User: The target is a phage protein: MKYYHVTPVKNMVAIQKDGLKPETFLAENIELARAFAVLYGWSPYALFEVNISSNAVVISDDHNEEYFKALLKTDSAKCYMTFNDIAKENLTLLGVWEFDRP
The starting nanobody, numbered sequentially: QVQLQESGGGLVQAGGSLRLSCAASGRTSSLRDMGWFRQAPGKEREFVAAIVLQPGNTKYVDSVKGRFTISRDNSKNTVYLEMNSLKPEDTAVYYCGAAEVAPEFDYSPSDYDYWGQGTQVTVSS

A model of the two together, with the target as the first chain:
């Protein structure tokens, strides 16, 4: 399964070196991941694709899914948390982006 | 340009409860996160709890999980800390902090741009 993680750029090198820690939040798609970066004020942010088994995650209810469904105009806005460390070999850096804060 | 005012501190017996409030005023539209820190005499200011203002995700230090609850009232730019099952080791000055960039993993005082003056919480045994 493919999941998506966003983080402030300052964390990018550590994640590329050491992977992701347990209880890291994952978004089901790129648009949801980017929305978190904007809401958290993370500019610049790094976006990782995470390729792991669906057995390695649990669905997270810490976010307001209905808020994100409305914001993104979509039928699904699910997030997940990891059980264990995610090895760096399961990560692909998709890029680094900026946005203007309001 | 953001001002924070804490309230709700006081003296309480162990096992008791308190609710702290932090009201933000000024240029609050730039804020992304608000949180609570505490400082006991002779110690560094340490993280307690934080909330991302949208969509409302929360984070707690392990020692307060299950006992403390952070929440917010967006219409008033006010954040609350409900403290239950208080222990003498919770005694500290509690500070409200606000940030224009929400922390991800580590919650350090240096991540917060604005601070209140603090409110004393004293838990007697």
């Amino acid at each position: 399964m493919k999941y998506y993680h966003v983080t402030p750029v300052k964390n990018m090198v550590a994640i590329q070196k050491d992977g992701l820690k347990p209880e890291t939040f994952l978004a089901e798609n790129i648009e949801l991941a980017r929305a978190f970066a904007v809401l958290y004020g993370w500019s610049p942010y790094a976006l990782f694709e995470v390729n792991i088994s669906s057995n390695a995650v649990v669905i997270s209810d810490d976010h307001n899914e209905e808020y994100f469904k409305a914001l993104l105009k979509t039928d699904s806005a699910k997030c997940y948390m990891t059980f264990n460390d995610i090895a760096k070999e399961n990560l692909t850096l998709l890029g680094v982006w900026e946005f203007d804060r309001p | 340009q953001v001002q924070l005012q804490e309230s709700g501190g006081g003296l309480v017996q162990a096992g008791g409860s308190l609710r702290l409030s932090c009201a933000a005023s000024g240029r609050t539209s730039s804020l992304r996160d608000m949180g609570w820190f505490r400082q006991a005499p002779g110690k560094e200011r340490e993280f307690v709890a934080a909330i991302v203002l949208q969509p409302g995700n929360t984070k707690y230090v392990d020692s307060v999980k299950g006992r403390f609850t952070i929440s917010r009232d967006n219409s008033k730019n006010t954040v609350y800390l409900e403290m239950n099952s208080l222990k003498p080791e919770d005694t500290a000055v509690y500070y409200c902090g606000a940030a224009e960039v929400a922390p991800e993993f580590d919650y350090s005082p240096s991540d917060y741009d604005y601070w209140g003056q603090g409110t004393q919480v004293t838990v007697s045994s």

Model: Every structure and binding outcome here is predicted, and nothing has been measured.

User: Which way does Q54G shift affinity for the target?

Model: Upward; predicted affinity rises. Gln54, in the binder's CDR2, only grazes target Leu39 and Tyr67, and glycine keeps just the touch on Tyr67. Neighboring Pro55, however, gains packing against target Leu39 and a backbone hydrogen bond to Asn64, so glycine probably lets the loop settle closer. This mutant becomes the baseline.

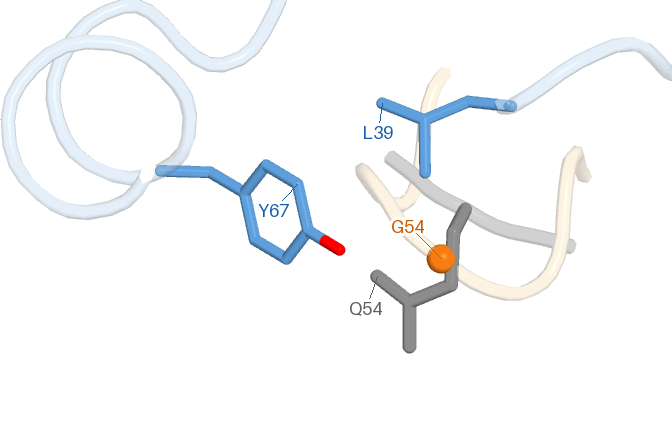
Q54G near target Leu39 and Tyr67, with the old side chain gray, the new orange and target residues blue. Dashes in these pictures mark polar contacts in a single prediction; the text goes by what most predictions agree on, which may be fewer bonds.

User: Do G54S, A102L and E104P together improve binding?

Model: No, predicted binding is far worse, with no reliable pose. In the baseline's CDR3, Ala102 makes backbone hydrogen bonds to target Tyr40 and Trp42, while Glu104 hydrogen-bonds to Thr7 and Asn11. Leucine might crowd the site and proline distort the loop, but no replacement can be blamed individually.

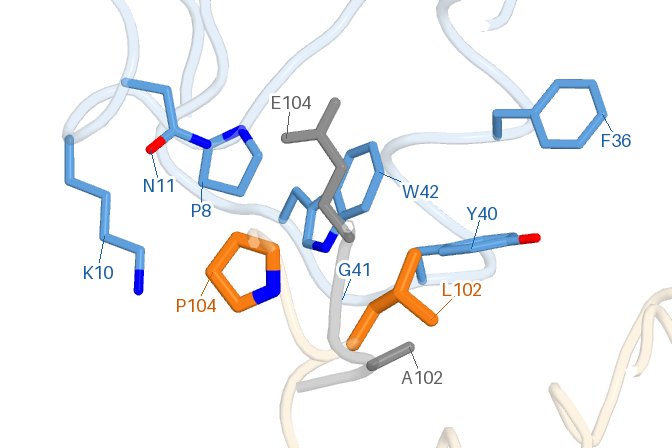
E104P and A102L, overlaid on the baseline pose, near target Tyr40 and Trp42.

User: Could R27Q, S30L and R32S cost the binder some grip?

Model: Yes, the modelled grip loosens sharply, and the binder's placement becomes uncertain. In CDR1, Arg27 and Ser30 merely brush target Pro102, whereas Arg32 rests against both it and Tyr40. Shortening Arg32 is a plausible cause, though not isolated here.

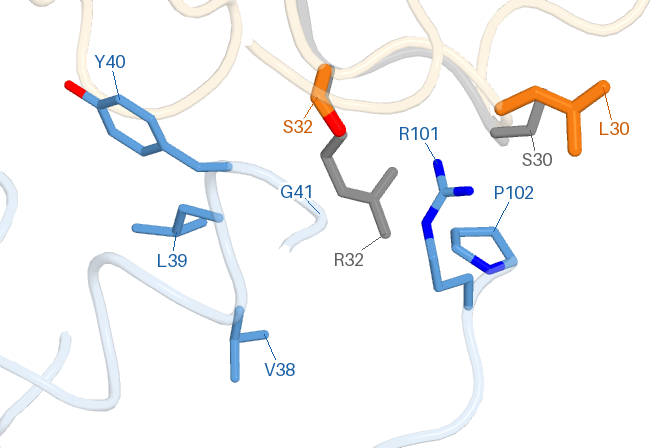
R32S and S30L near target Tyr40 and Pro102.

User: Should I expect P103N to leave binding intact, or change it?

Model: Expect a large change for the worse, with no dependable pose. The binder's Pro103 hardly meets target Tyr40 and Trp42, so contacts explain little. Its rigid ring may help shape CDR3 in this baseline.

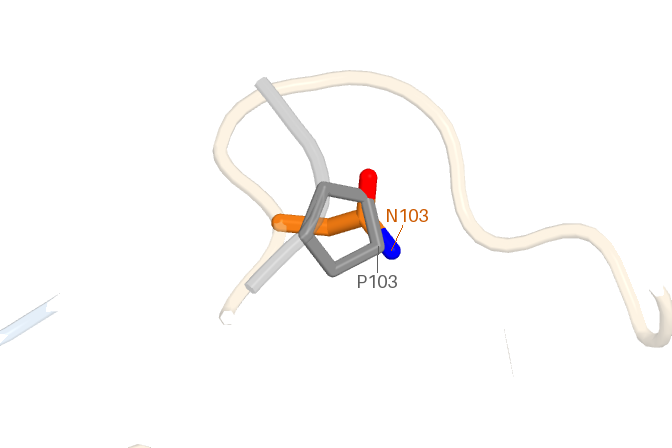
P103N, with no target residue close enough to draw.

User: Can you tell me whether P55I improves affinity?

Model: No, predicted affinity drops. Isoleucine keeps proline's packing against target Leu39, Tyr67 and Phe68 but loses the backbone hydrogen bond to Asn64, despite a new salt bridge between binder Asp111 and target Lys10. Proline seems to supply loop geometry as well as a hydrophobic surface.

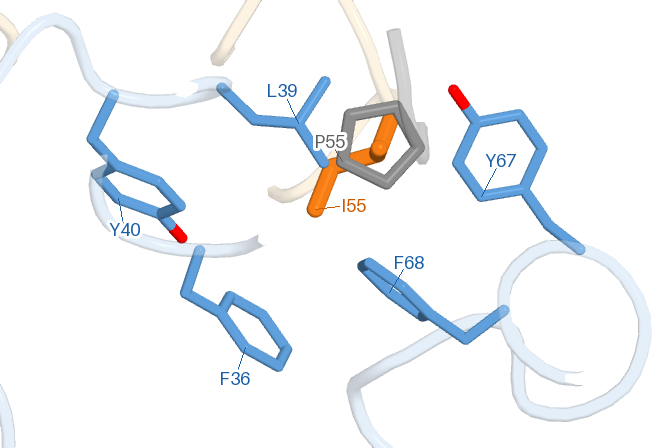
P55I beside target Leu39, Tyr67 and Phe68.

User: With R27S, would the binder hold on more firmly?

Model: No, about as firmly as before, by prediction. The binder's Arg27 only skims target Pro102, and serine makes no lasting contact, so little seems to be at stake. The baseline keeps arginine.

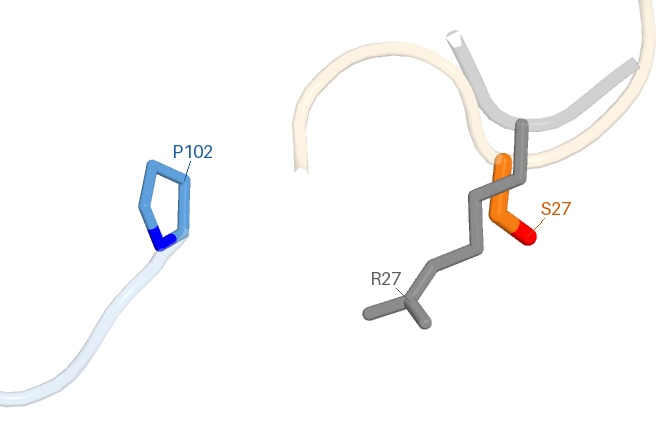
R27S near target Pro102.

User: Predict the direction in which R32Y moves affinity.

Model: Downward; affinity likely drops steeply, and no convincing pose emerges. The binder's Arg32 lies against target Tyr40 and Pro102. A stiff aromatic ring may be unable to follow the path of that long, flexible, charged chain.

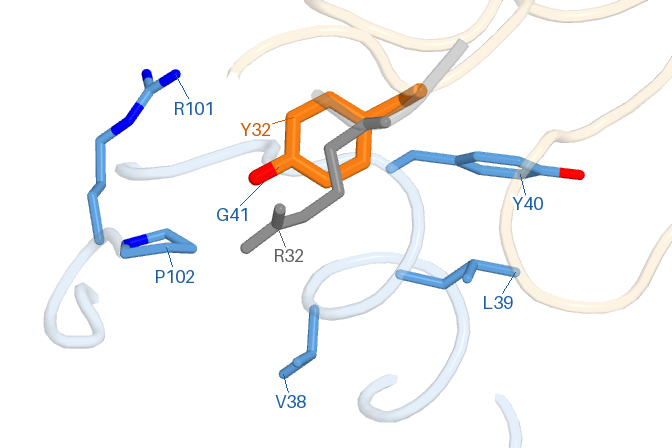
R32Y near target Tyr40 and Pro102.

User: Does combining N57I, P103N and S108R improve binding?

Model: Yes, predicted binding improves, making this the baseline. The binder's Asn57 touches target His63 and hydrogen-bonds to the Asp62 backbone; isoleucine trades that bond for packing on Tyr40, a suitable partner for a hydrophobic chain. Asn103 just grazes Tyr40, and position 108 has no steady contact either way. Binder Phe105 gains target Thr24, while Glu104 loses its bonds to Thr7 and Asn11. Credit cannot be divided, but P103N, harmful alone, is tolerable in this company.

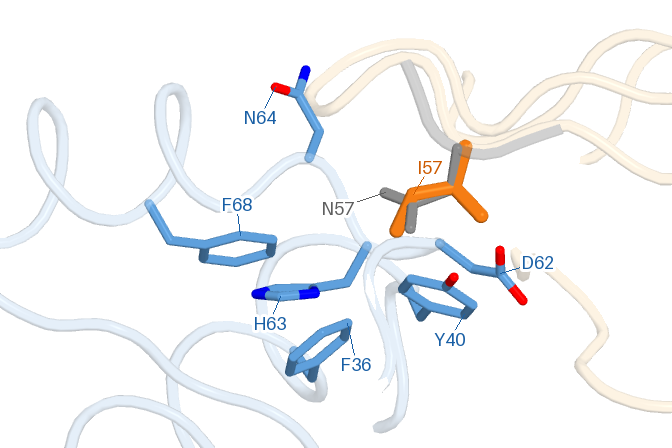
N57I near target Tyr40, Asp62 and His63.

User: Could D33E weaken the binder's grip?

Model: No, the computed grip tightens. Neither aspartate nor glutamate at this CDR1 position touches the target consistently, so the contacts leave the gain unexplained. Glu33 joins the baseline.

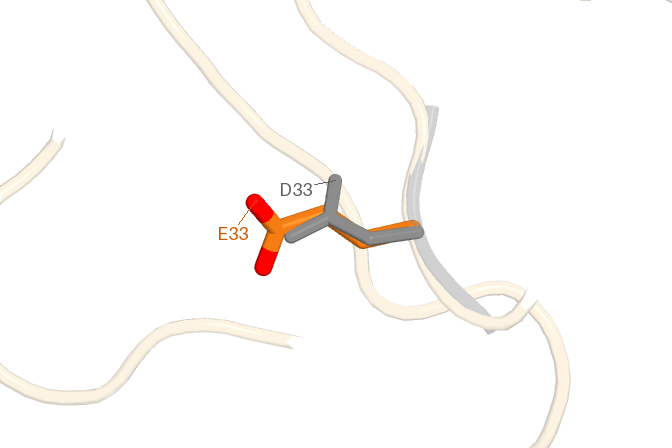
D33E, with no target residue within drawing range.

User: Will E104I change binding or leave it intact?

Model: It changes predicted binding greatly for the worse, leaving no trustworthy pose. The binder's Glu104 now simply lies against target Trp42, which might seem to suit isoleucine. Perhaps the site needs glutamate's charge or unbranched reach.

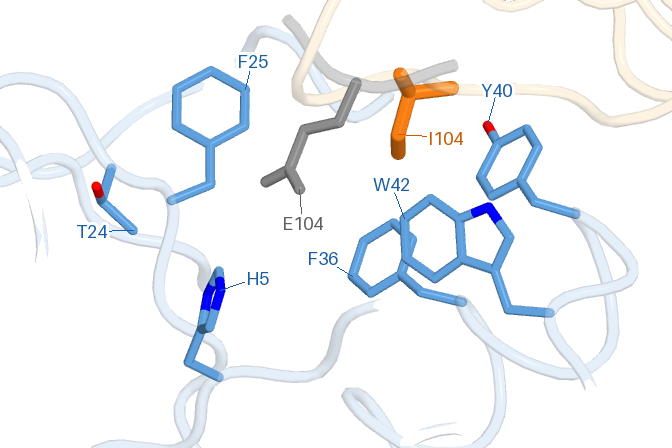
E104I near target His5 and Trp42.

User: Tell me whether I57G improves affinity.

Model: No, predicted affinity falls heavily. The binder's Ile57 nestles against target Phe36, Tyr40 and His63, and glycine holds none of them. This suggests that filling the aromatic patch matters.

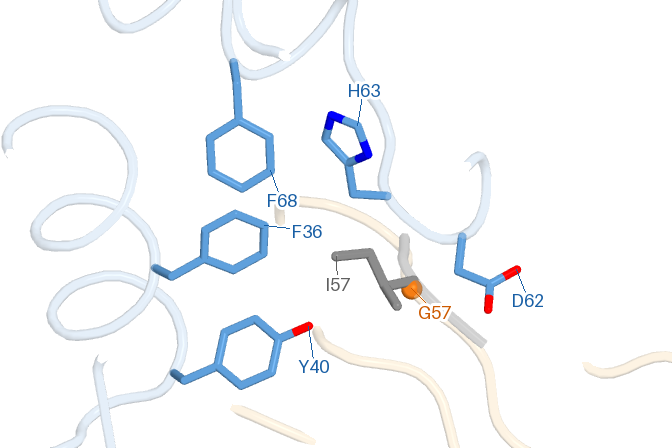
I57G beside target Phe36, Tyr40 and His63.

User: Had the baseline carried G54P, P55I and P109L, would it hold more firmly?

Model: No, much less firmly in the model, which finds no credible pose. The mutant stiffens binder position 54, by target Tyr67, and removes Pro55, whose backbone bonds to Asn64. Pro109 has no steady target contact. P55I hurt earlier by itself, but its share here is unknown.

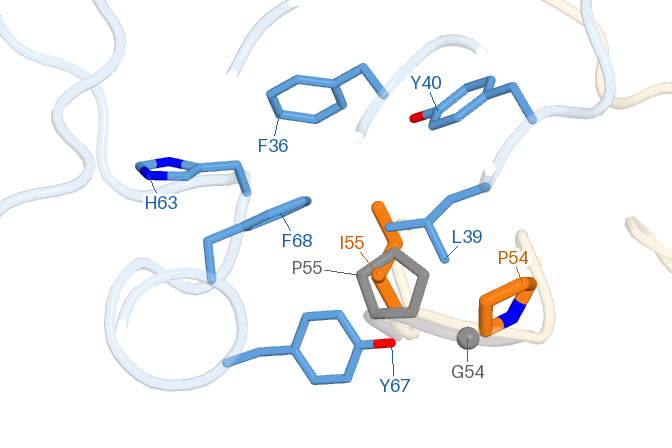
P55I and G54P near target Leu39, Tyr67 and Phe68.

User: In which direction does I57F push affinity?

Model: Downward; predicted affinity drops a long way. Phenylalanine keeps isoleucine's partners and adds target Phe68, but binder Pro55 loses both Phe68 and its hydrogen bond to Asn64. The larger ring apparently displaces its own neighbor.

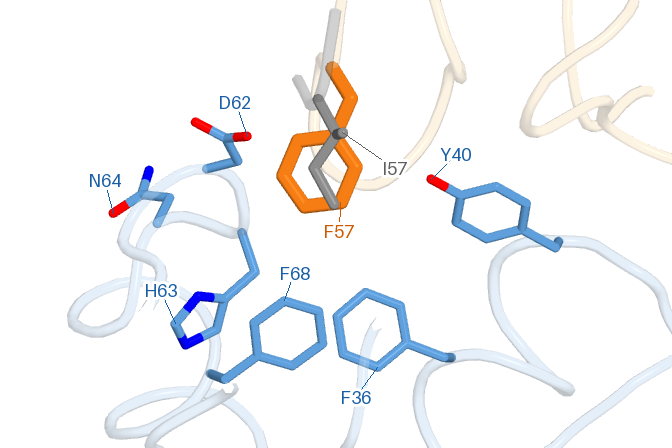
I57F among target Phe36, Tyr40, His63 and Phe68.

User: Do G54I, V101L and F105Y improve binding?

Model: No, they make predicted binding much worse. Ile54 packs against target Leu39 and Tyr67, while binder Pro55 loses both, along with its Asn64 bond. Leu101 rests on target Gly41, which valine only brushed. Tyr105 keeps target Lys21 and hydrogen-bonds to Thr24 but gives up Glu23, and binder Glu104 gains bonds to His5, Thr7 and Asn11. Dislodging Pro55 may outweigh these gains, though the replacements are not separated.

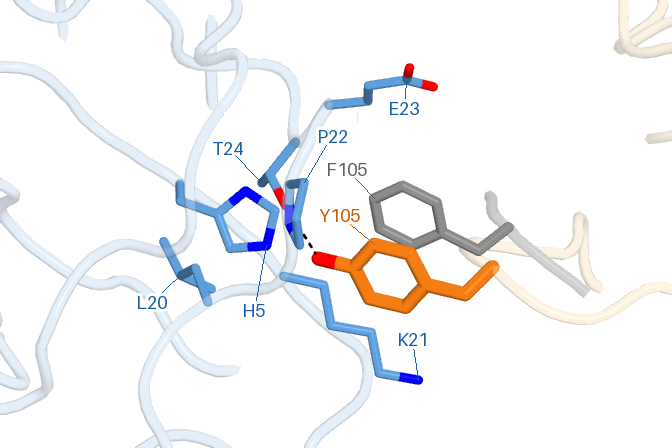
F105Y near target Lys21, Glu23 and Thr24.

User: Could A102K, E104W and D111G loosen the grip?

Model: Yes, the predicted grip loosens severely, without a settled pose. The binder's Ala102 and Glu104 sit against target Tyr40 and Trp42 respectively, while Asp111 has no stable contact. Lysine and tryptophan may be too bulky there, but either one, or the glycine, could be responsible.

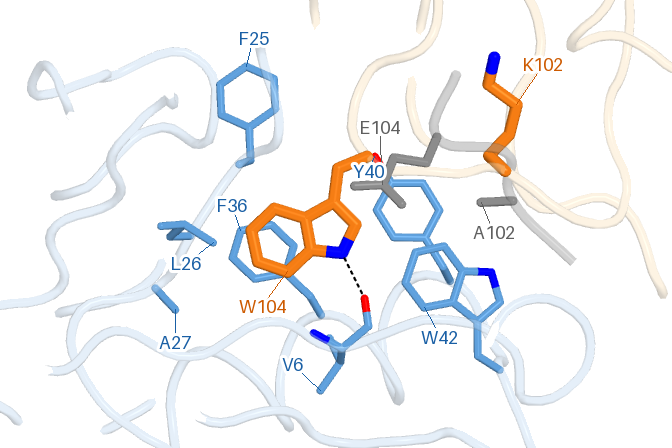
E104W and A102K near target Tyr40 and Trp42.

User: Should binding stay intact with R32F, E100W and V101N?

Model: No, expect it to become far worse, with the pose left in doubt. The binder's Arg32 packs against target Tyr40 and Gly41, which its Glu100 and Val101 touch lightly. Another aromatic at 32 echoes R32Y, although the other replacements may contribute.

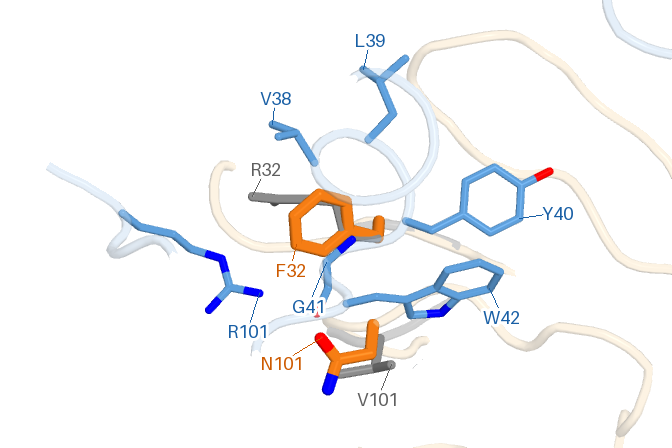
R32F and V101N, overlaid on the baseline pose, near target Tyr40 and Gly41.

User: Does G54Q, restoring the starting residue, improve affinity?

Model: No, computed affinity drops markedly. Glutamine again grazes target Leu39 and Tyr67, and binder Arg32 gains a hydrogen bond to the Leu39 backbone. But Pro55 loses Leu39 and Asn64, and Ile57 loses Tyr40, suggesting that glycine lets both neighbors seat properly.

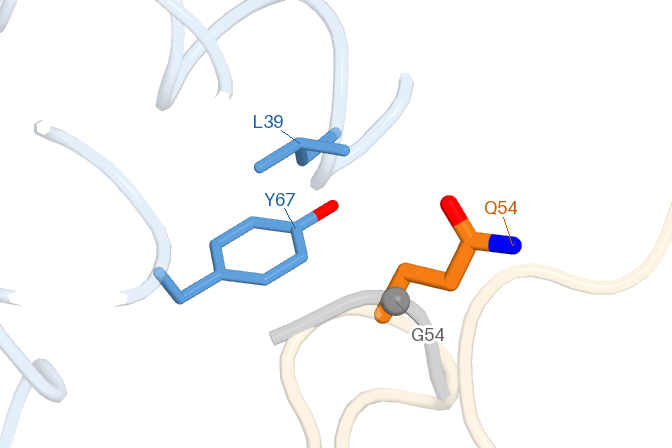
G54Q near target Leu39 and Tyr67.

User: Would the binder hold more firmly with G54W?

Model: No, far less firmly, according to a prediction that yields no reliable pose. The binder's Gly54 lies just by target Tyr67, and tryptophan probably demands room or a backbone shape that the loop cannot offer.

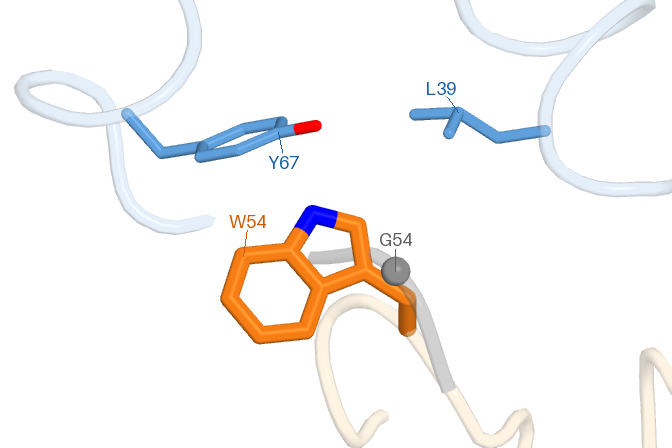
G54W near target Leu39 and Tyr67.

User: Which design is best overall, and what does this target want?

Model: The best carries D33E, Q54G, N57I, P103N and S108R. It is predicted to bind far better than the start, with moderate confidence in its interface. Its sequence is: QVQLQESGGGLVQAGGSLRLSCAASGRTSSLREMGWFRQAPGKEREFVAAIVLGPGITKYVDSVKGRFTISRDNSKNTVYLEMNSLKPEDTAVYYCGAAEVANEFDYRPSDYDYWGQGTQVTVSS

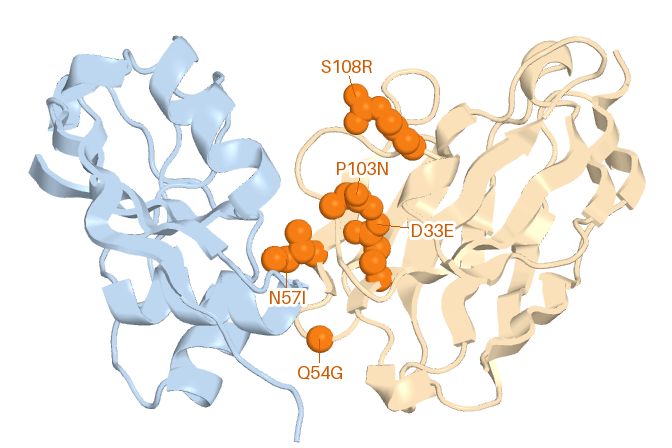
The final complex, target pale blue and binder pale orange, with side chains that differ from the start as orange spheres.

The predictions favor a binder gathered around target Tyr40, which meets the binder's Arg32, Val52, Ile57 and Ala102. In CDR2 they favor glycine at 54, proline at 55 against target Leu39, Tyr67 and Phe68 with its backbone bond to Asn64, and a medium hydrophobic chain at 57, where glycine seems too small and phenylalanine too large.

In CDR3, the favored design has Ala102 bonding through its backbone to target Tyr40 and Trp42, Glu104 against Trp42, and Phe105 against Lys21, Glu23 and Thr24, though the replacements at 102 and 105 come only in combinations. Glutamate is preferred at 33 for unclear reasons, and 27 tolerates serine. The predictions argue against aromatics at 32, isoleucine at 104, P103N on its own, and added bulk that wins contacts at Pro55's expense.